Editing a nanobody against a DUF7352 domain-containing protein

A loop phenylalanine, with a proline beside it and a tyrosine nearby, marks the site on this DUF7352 domain-containing protein. Each structure here is a computer model, and each verdict on binding is a prediction rather than a measurement.

Target: MKLKIYKYPLTTKDSQVITLPAESTVLSIKNQHEVPVLYAAVNTACEIEGYVNIECRGTGQPLNGKEVAEITETLLFQNGNLALHFFAQKFPQVLRPKEVRN

Starting nanobody: QVQLQESGGGLVQPGGSLRLSCAASGFTGSILLSSWVRQAPGEGREWVSFIEDDIDIIYYADSVKGRFTIARDNVKNTLYLLMDSLKSDDTAVYYCAKVVRVSPNQSDLYWGQGTQVTVSS

In silico complex, binder last:
Amino acid sequence: MKLKIYKYPLTTKDSQVITLPAESTVLSIKNQHEVPVLYAAVNTACEIEGYVNIECRGTGQPLNGKEVAEITETLLFQNGNLALHFFAQKFPQVLRPKEVRN
Amino acid sequence: QVQLQESGGGLVQPGGSLRLSCAASGFTGSILLSSWVRQAPGEGREWVSFIEDDIDIIYYADSVKGRFTIARDNVKNTLYLLMDSLKSDDTAVYYCAKVVRVSPNQSDLYWGQGTQVTVSS
């Protein structure tokens, strides 16, 4: 196991998925120079892909049930004039390499 | 445009069986993962099952293990959920959802409109 913290730049689209090692834990989402960035602890030796679904909504935007989240972050942009709410949910992890079929 | 269309839902008695289908069309990127997600009335969405398309890694929620089977037909581009021994707790709208790589560093999650499954005496 080789744990490192990686960053993943995000967009402000309503929905997006990032790919990272399946053995990983989402730490936070932060505004870095007007770019939303997801930070995760990842096992860099893990060769199985995992996925994080990310939903992004502005203040007052209706929710449609896709905002499933284990991590929720509100980020302020443009000197506080824009608030974006991020909902991140990692897909359930499968850690049984011997069940992988060729 | 990517489209996912679920079918096969309906009303069934406890102990019964259903087969859900999800027909997929309009994909221009690689499908990485195909899944079934359900939402019971007043509840959040729950991943029921998924399959990773390249290496056949399969996930089942503990609540459905041994009763539900995910399968895909790559020729018909169709995803299935075979549901056996249905319980009232399985009553929900079932959504097909797929992760698709749309560019080298961009993936998106696409959703169908859902199909209603109702398990009632």

Residues are numbered sequentially along each chain, not by an antibody scheme. At the start, the binder's CDR1 and CDR2 loops gather around target Phe91, Pro92 and Tyr51, while CDR3 meets the strand carrying target Val17. Each candidate is built from and compared with the incumbent, the best design so far.

1. How would you describe the impact of Y59L and R101N on binding? Result: Strongly negative, by prediction. In the incumbent, binder Tyr59 rests on target Pro92, and binder Arg101 forms a salt bridge with target Glu49. The edits remove an aromatic ring and a positive charge, and the candidate cannot be placed reliably. Either loss could be responsible.

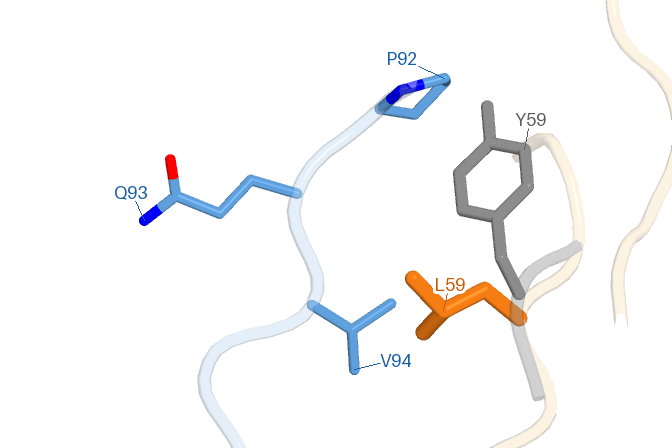
Y59L is laid onto the earlier design's pose, with the old side chain gray, the new one orange, and target Pro92, Gln93 and Val94 blue. These views use one predicted model apiece and draw its polar contacts as dashes; some don't hold up in repeat predictions, and the text doesn't count them.

2. Do S107E and D108F make a better, worse or equivalent binder? Result: About equivalent, as modelled, so the incumbent stays. In CDR3, Glu107 still touches target Val17 but lacks the backbone hydrogen bond that Ser107 makes to it. Binder Asp108 only grazes this strand, as does Phe108, which may explain why so different a side chain is tolerated.

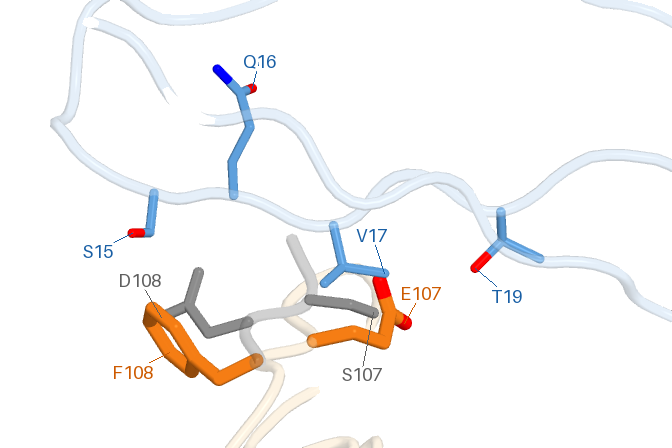
S107E and D108F are shown beside target Ser15, Gln16, Val17 and Thr19.

3. Where does the candidate with I55Q and Y59W land relative to the incumbent? Result: Roughly on par in the prediction, and neither edit is kept. Binder Trp59 preserves the contact with target Pro92 and adds Val94, suggesting that another aromatic ring can serve. Meanwhile, binder Trp47 leaves Pro92, and binder position 55 loses its backbone hydrogen bond to target Arg101.

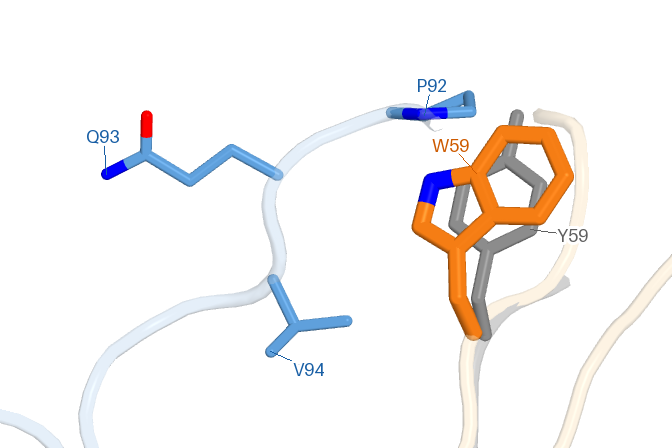
Y59W is shown with target Pro92, Gln93 and Val94.

4. With L33W and D56Y, does the nanobody bind less or more avidly than the incumbent? Result: Less avidly, the model predicts. Binder Leu33 fits against target Tyr51 and Phe91, while binder Asp56 lies against target Arg101. No dependable arrangement emerges for the candidate. Tryptophan may crowd the two target rings, though its effect cannot be separated from that of D56Y.

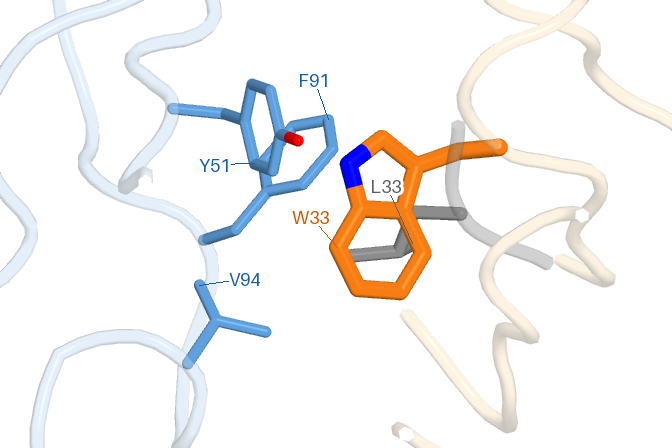
L33W appears near target Tyr51, Phe91 and Val94.

5. Does Y59L alone reduce the binder's affinity for the target? Result: Yes, predicted affinity falls sharply. Without binder Tyr59 against target Pro92, the model finds no convincing placement, so this edit suffices for a loss like the first candidate's. Flat aromatic rings stack well on proline, and a branched leucine probably cannot offer the same face.

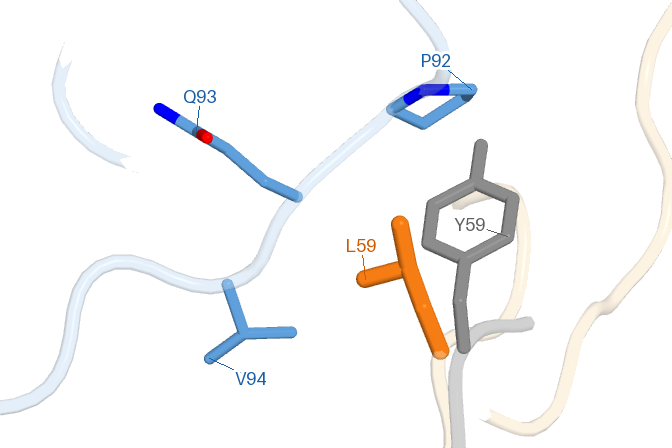
Y59L is drawn with target Pro92, Gln93 and Val94.

6. How would you describe the impact of I57Y on binding? Result: Positive, by prediction, and this candidate becomes the incumbent. In CDR2, Ile57 touches target Ile48 and Val94, whereas Tyr57 lies against target Arg96. The nanobody shifts, and its Glu52 gains a salt bridge to Arg96 and a hydrogen bond to target Tyr51. These gains plausibly outweigh the costs: Glu52 approaches the like-charged target Glu49, and binder Val99 leaves target Tyr51 and Phe91.

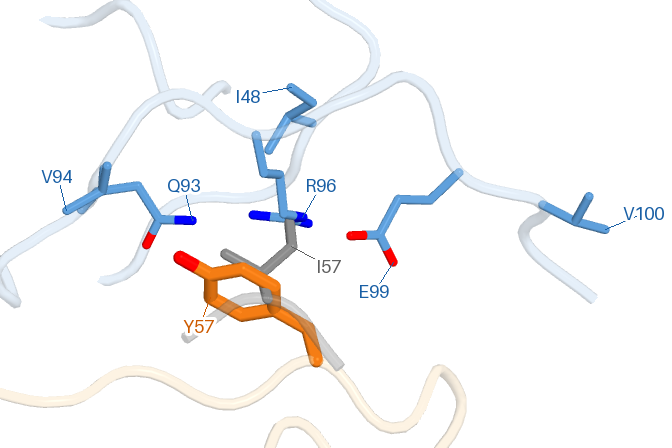
I57Y is shown among target residues including Ile48, Val94 and Arg96.

7. Evaluate F50L with L109V: better binder, worse binder, or equivalent? Result: A much worse binder, as computed. The incumbent's Phe50 meets target Phe91, and its Leu109 covers target Ser15, Gln16 and Val17. Both replacements are smaller and may loosen the packing in separate places, but the candidate has no trustworthy structure to show which matters more.

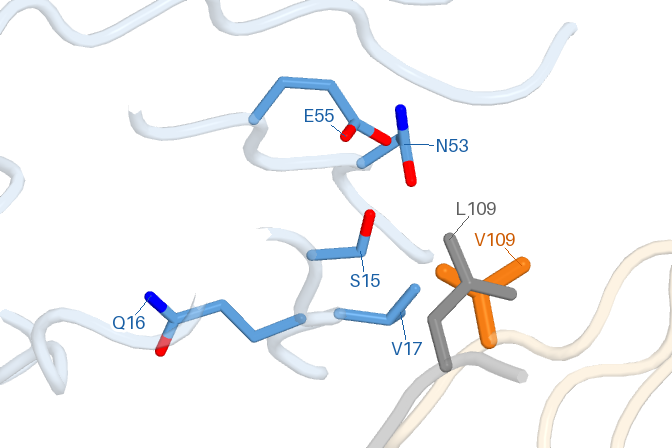
L109V appears with target Ser15, Gln16, Val17, Asn53 and Glu55.

8. Where do Y57W and L109S put the candidate relative to the incumbent? Result: Far below it in the prediction. A bulkier ring replaces binder Tyr57 beside target Arg96, and a small polar serine replaces the leucine covering target Ser15 through Val17. Either could spoil the fit, and the new contacts are too uncertain to read.

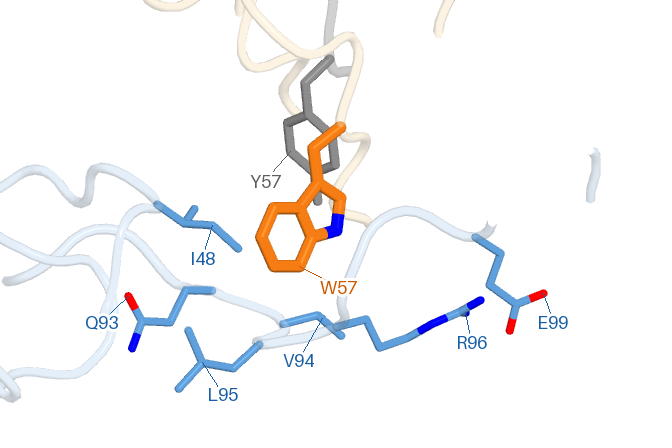
Y57W is drawn near target Ile48, Val94, Leu95 and Arg96.

9. Does the candidate with Y59M and S107P bind less or more avidly than the incumbent? Result: Less avidly, as modelled. Binder Met59 gives up target Pro92 and only brushes Val94. Binder Pro107 still touches target Val17 but loses the backbone hydrogen bond, consistent with proline's lack of an amide hydrogen. The nanobody also shifts, taking its Leu33 and Phe50 off target Phe91. Both edits may contribute.

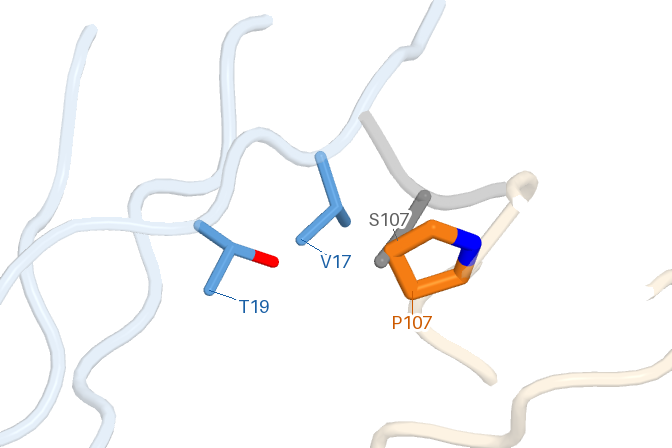
S107P is shown beside target Val17 and Thr19.

10. Does Y57M reduce the binder's affinity for the target? Result: Yes, computed affinity drops greatly. Binder Met57 stretches along target Val94, Leu95, Arg96 and Pro97, but the salt bridge from binder Glu52 to Arg96 disappears. Wider contact need not mean a better fit: tyrosine's rigid ring and polar tip may suit this loop better than a flexible chain does.

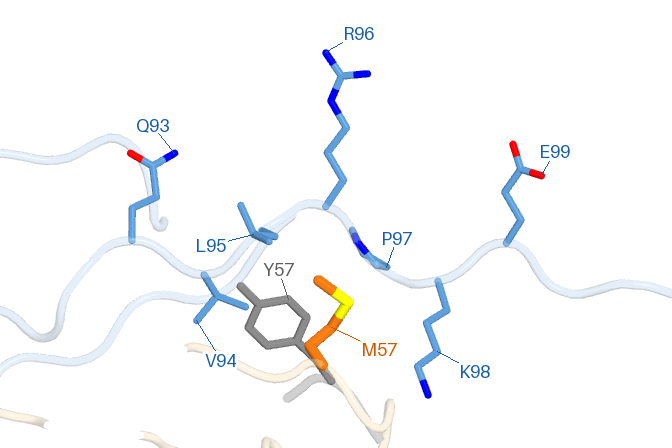
Y57M is shown along the target stretch from Gln93 to Glu99.

11. What is the impact of S107W on binding? Result: Strongly negative, the model predicts. Binder Ser107 sits close enough to target Val17 for their backbones to hydrogen bond, and the tryptophan candidate finds no reliable seat. Since flexible glutamate is tolerated here in an earlier pair, the likely trouble is the bulk of a rigid double ring.

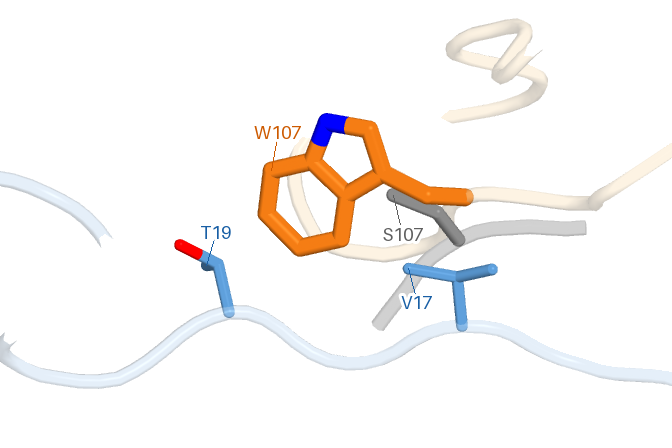
S107W appears next to target Val17 and Thr19.

12. Evaluate D53V with N105T: better binder, worse binder, or equivalent? Result: A better binder, by prediction, and both edits pass into the incumbent. Binder position 53 makes no lasting target contact before or after. Binder Thr105 keeps Asn105's packing against target Tyr8 and its backbone pairing with Thr19, but drops a further hydrogen bond to Thr19. Binder Glu52 also loses its salt bridge to target Arg96. The contacts do not explain the gain.

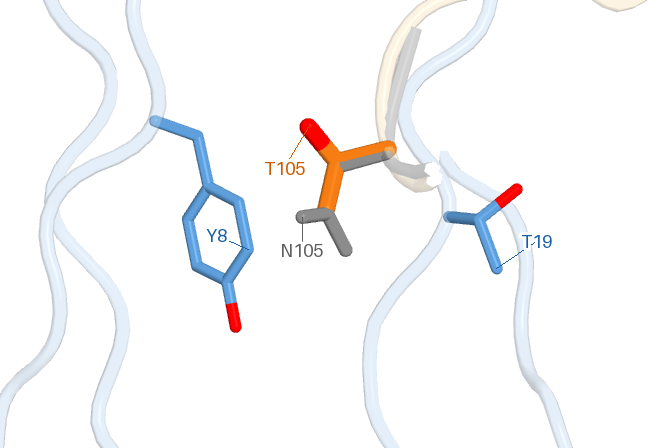
N105T is drawn with target Tyr8 and Thr19.

13. Where does the candidate with L33V and L109V land relative to the incumbent? Result: Far below it, as computed. Binder Val33 retains target Tyr51 but no longer reaches Phe91, while Val109 still covers target Ser15 through Val17. Binder Leu32 also leaves Tyr51, and binder Trp111 loses a hydrogen bond to Ser15. Shorter side chains seem to fill the interface poorly, though neither edit is tested alone.

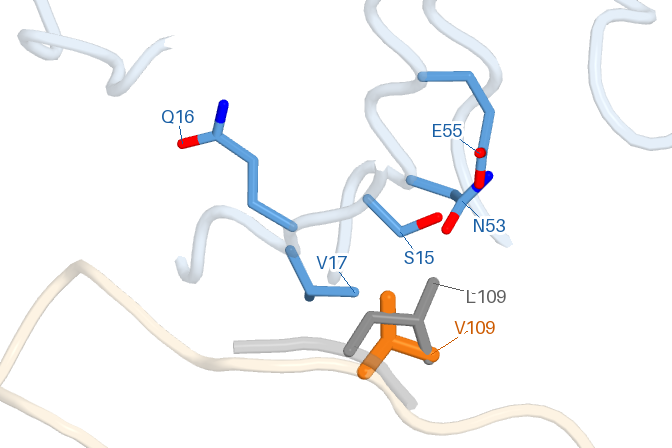
L109V is shown near target Ser15, Gln16, Val17, Asn53 and Glu55.

14. Does the D108W candidate bind less or more avidly than the incumbent? Result: Much less avidly, in the prediction. Binder Asp108 now forms a salt bridge with target Lys13, which tryptophan can only lean against. Binder Arg101 also loses its bridge to target Glu49, and binder Thr105 leaves target Tyr8. The earlier, tolerated D108F has no such bridge to break, which may account for the difference.

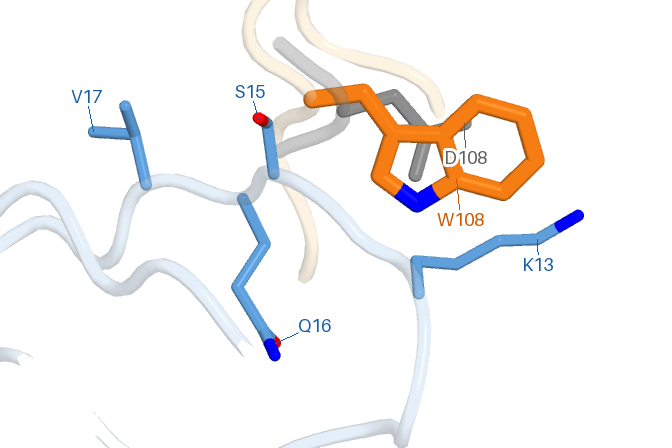
D108W appears with target Lys13, Ser15, Gln16 and Val17.

15. Do I55K and V99A reduce the binder's affinity for the target? Result: No, predicted affinity rises, and this candidate becomes the incumbent. Binder Ile55 hardly reaches target Arg101, whereas Lys55 forms a salt bridge with target Glu49, taking over from binder Arg101. Its charge may also ease the repulsion between Glu49 and binder Glu52. In CDR3, Ala99 keeps the contact with target Val17, while Gln106 and Leu109 gain hydrogen bonds to the target backbone at Pro9 and Ser15, though Gln106 loses one to target Gln16. Either edit, or both, may be responsible.

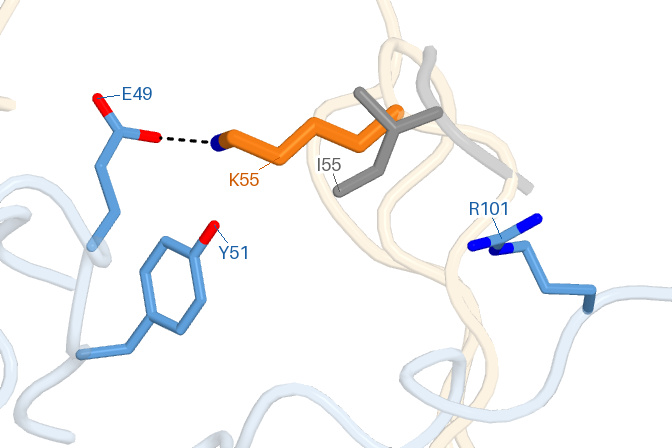
I55K is shown with target Glu49, Tyr51 and Arg101.

16. How would you describe the impact of L109Q on binding? Result: Negligible, as modelled, so the incumbent stays. Binder Gln109 keeps leucine's backbone hydrogen bond to target Ser15 and its packing along Ser15 through Val17. It adds a hydrogen bond to target Asn53, while binder Gln39 loses one to target Gly65. Reach may matter more here than hydrophobicity.

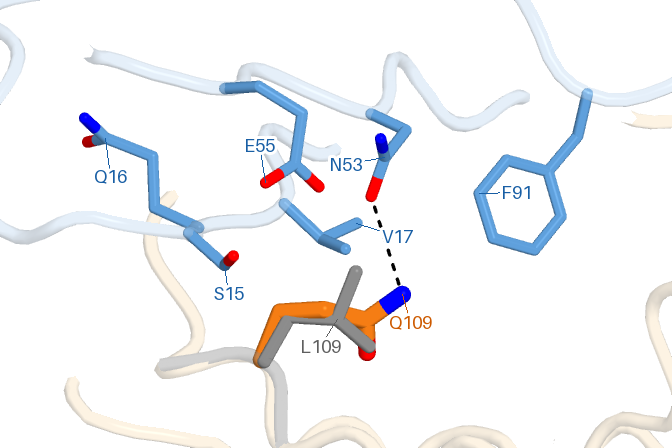
L109Q is drawn among target Ser15, Gln16, Val17, Asn53, Glu55 and Phe91.

The best design is candidate 15, which carries D53V, I55K, I57Y, V99A and N105T and is predicted to bind far better than the start.

Final nanobody: QVQLQESGGGLVQPGGSLRLSCAASGFTGSILLSSWVRQAPGEGREWVSFIEVDKDYIYYADSVKGRFTIARDNVKNTLYLLMDSLKSDDTAVYYCAKAVRVSPTQSDLYWGQGTQVTVSS

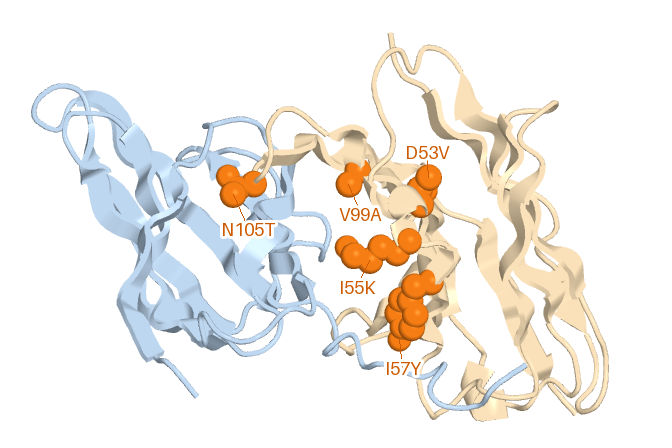
The whole final complex shows the target in pale blue and the binder in pale orange, with side chains that differ from the start as orange spheres.

What does this target want from a binder? Around target Tyr51, Phe91 and Pro92, the predictions favor a hydrophobic surface made of binder Leu32, Leu33, Trp47 and Phe50, with an aromatic ring at position 59. They prefer tyrosine at binder position 57, which in the final model touches target Val94 and Pro97 and hydrogen bonds to the backbone of Leu95. They also favor designs with complementary charges: binder Lys55 for target Glu49, and binder Asp108 for target Lys13.

Along target Ser15 to Thr19, the predictions favor backbone pairing with binder positions 105, 107 and 109, with a compact serine at 107 and the reach of leucine or glutamine at 109. They argue most clearly against leucine at 59, methionine at 57 and tryptophan at 107 or 108. On the weaker evidence of paired edits, they also discourage proline at 107, resizing Leu33, and shrinking Phe50 or Leu109.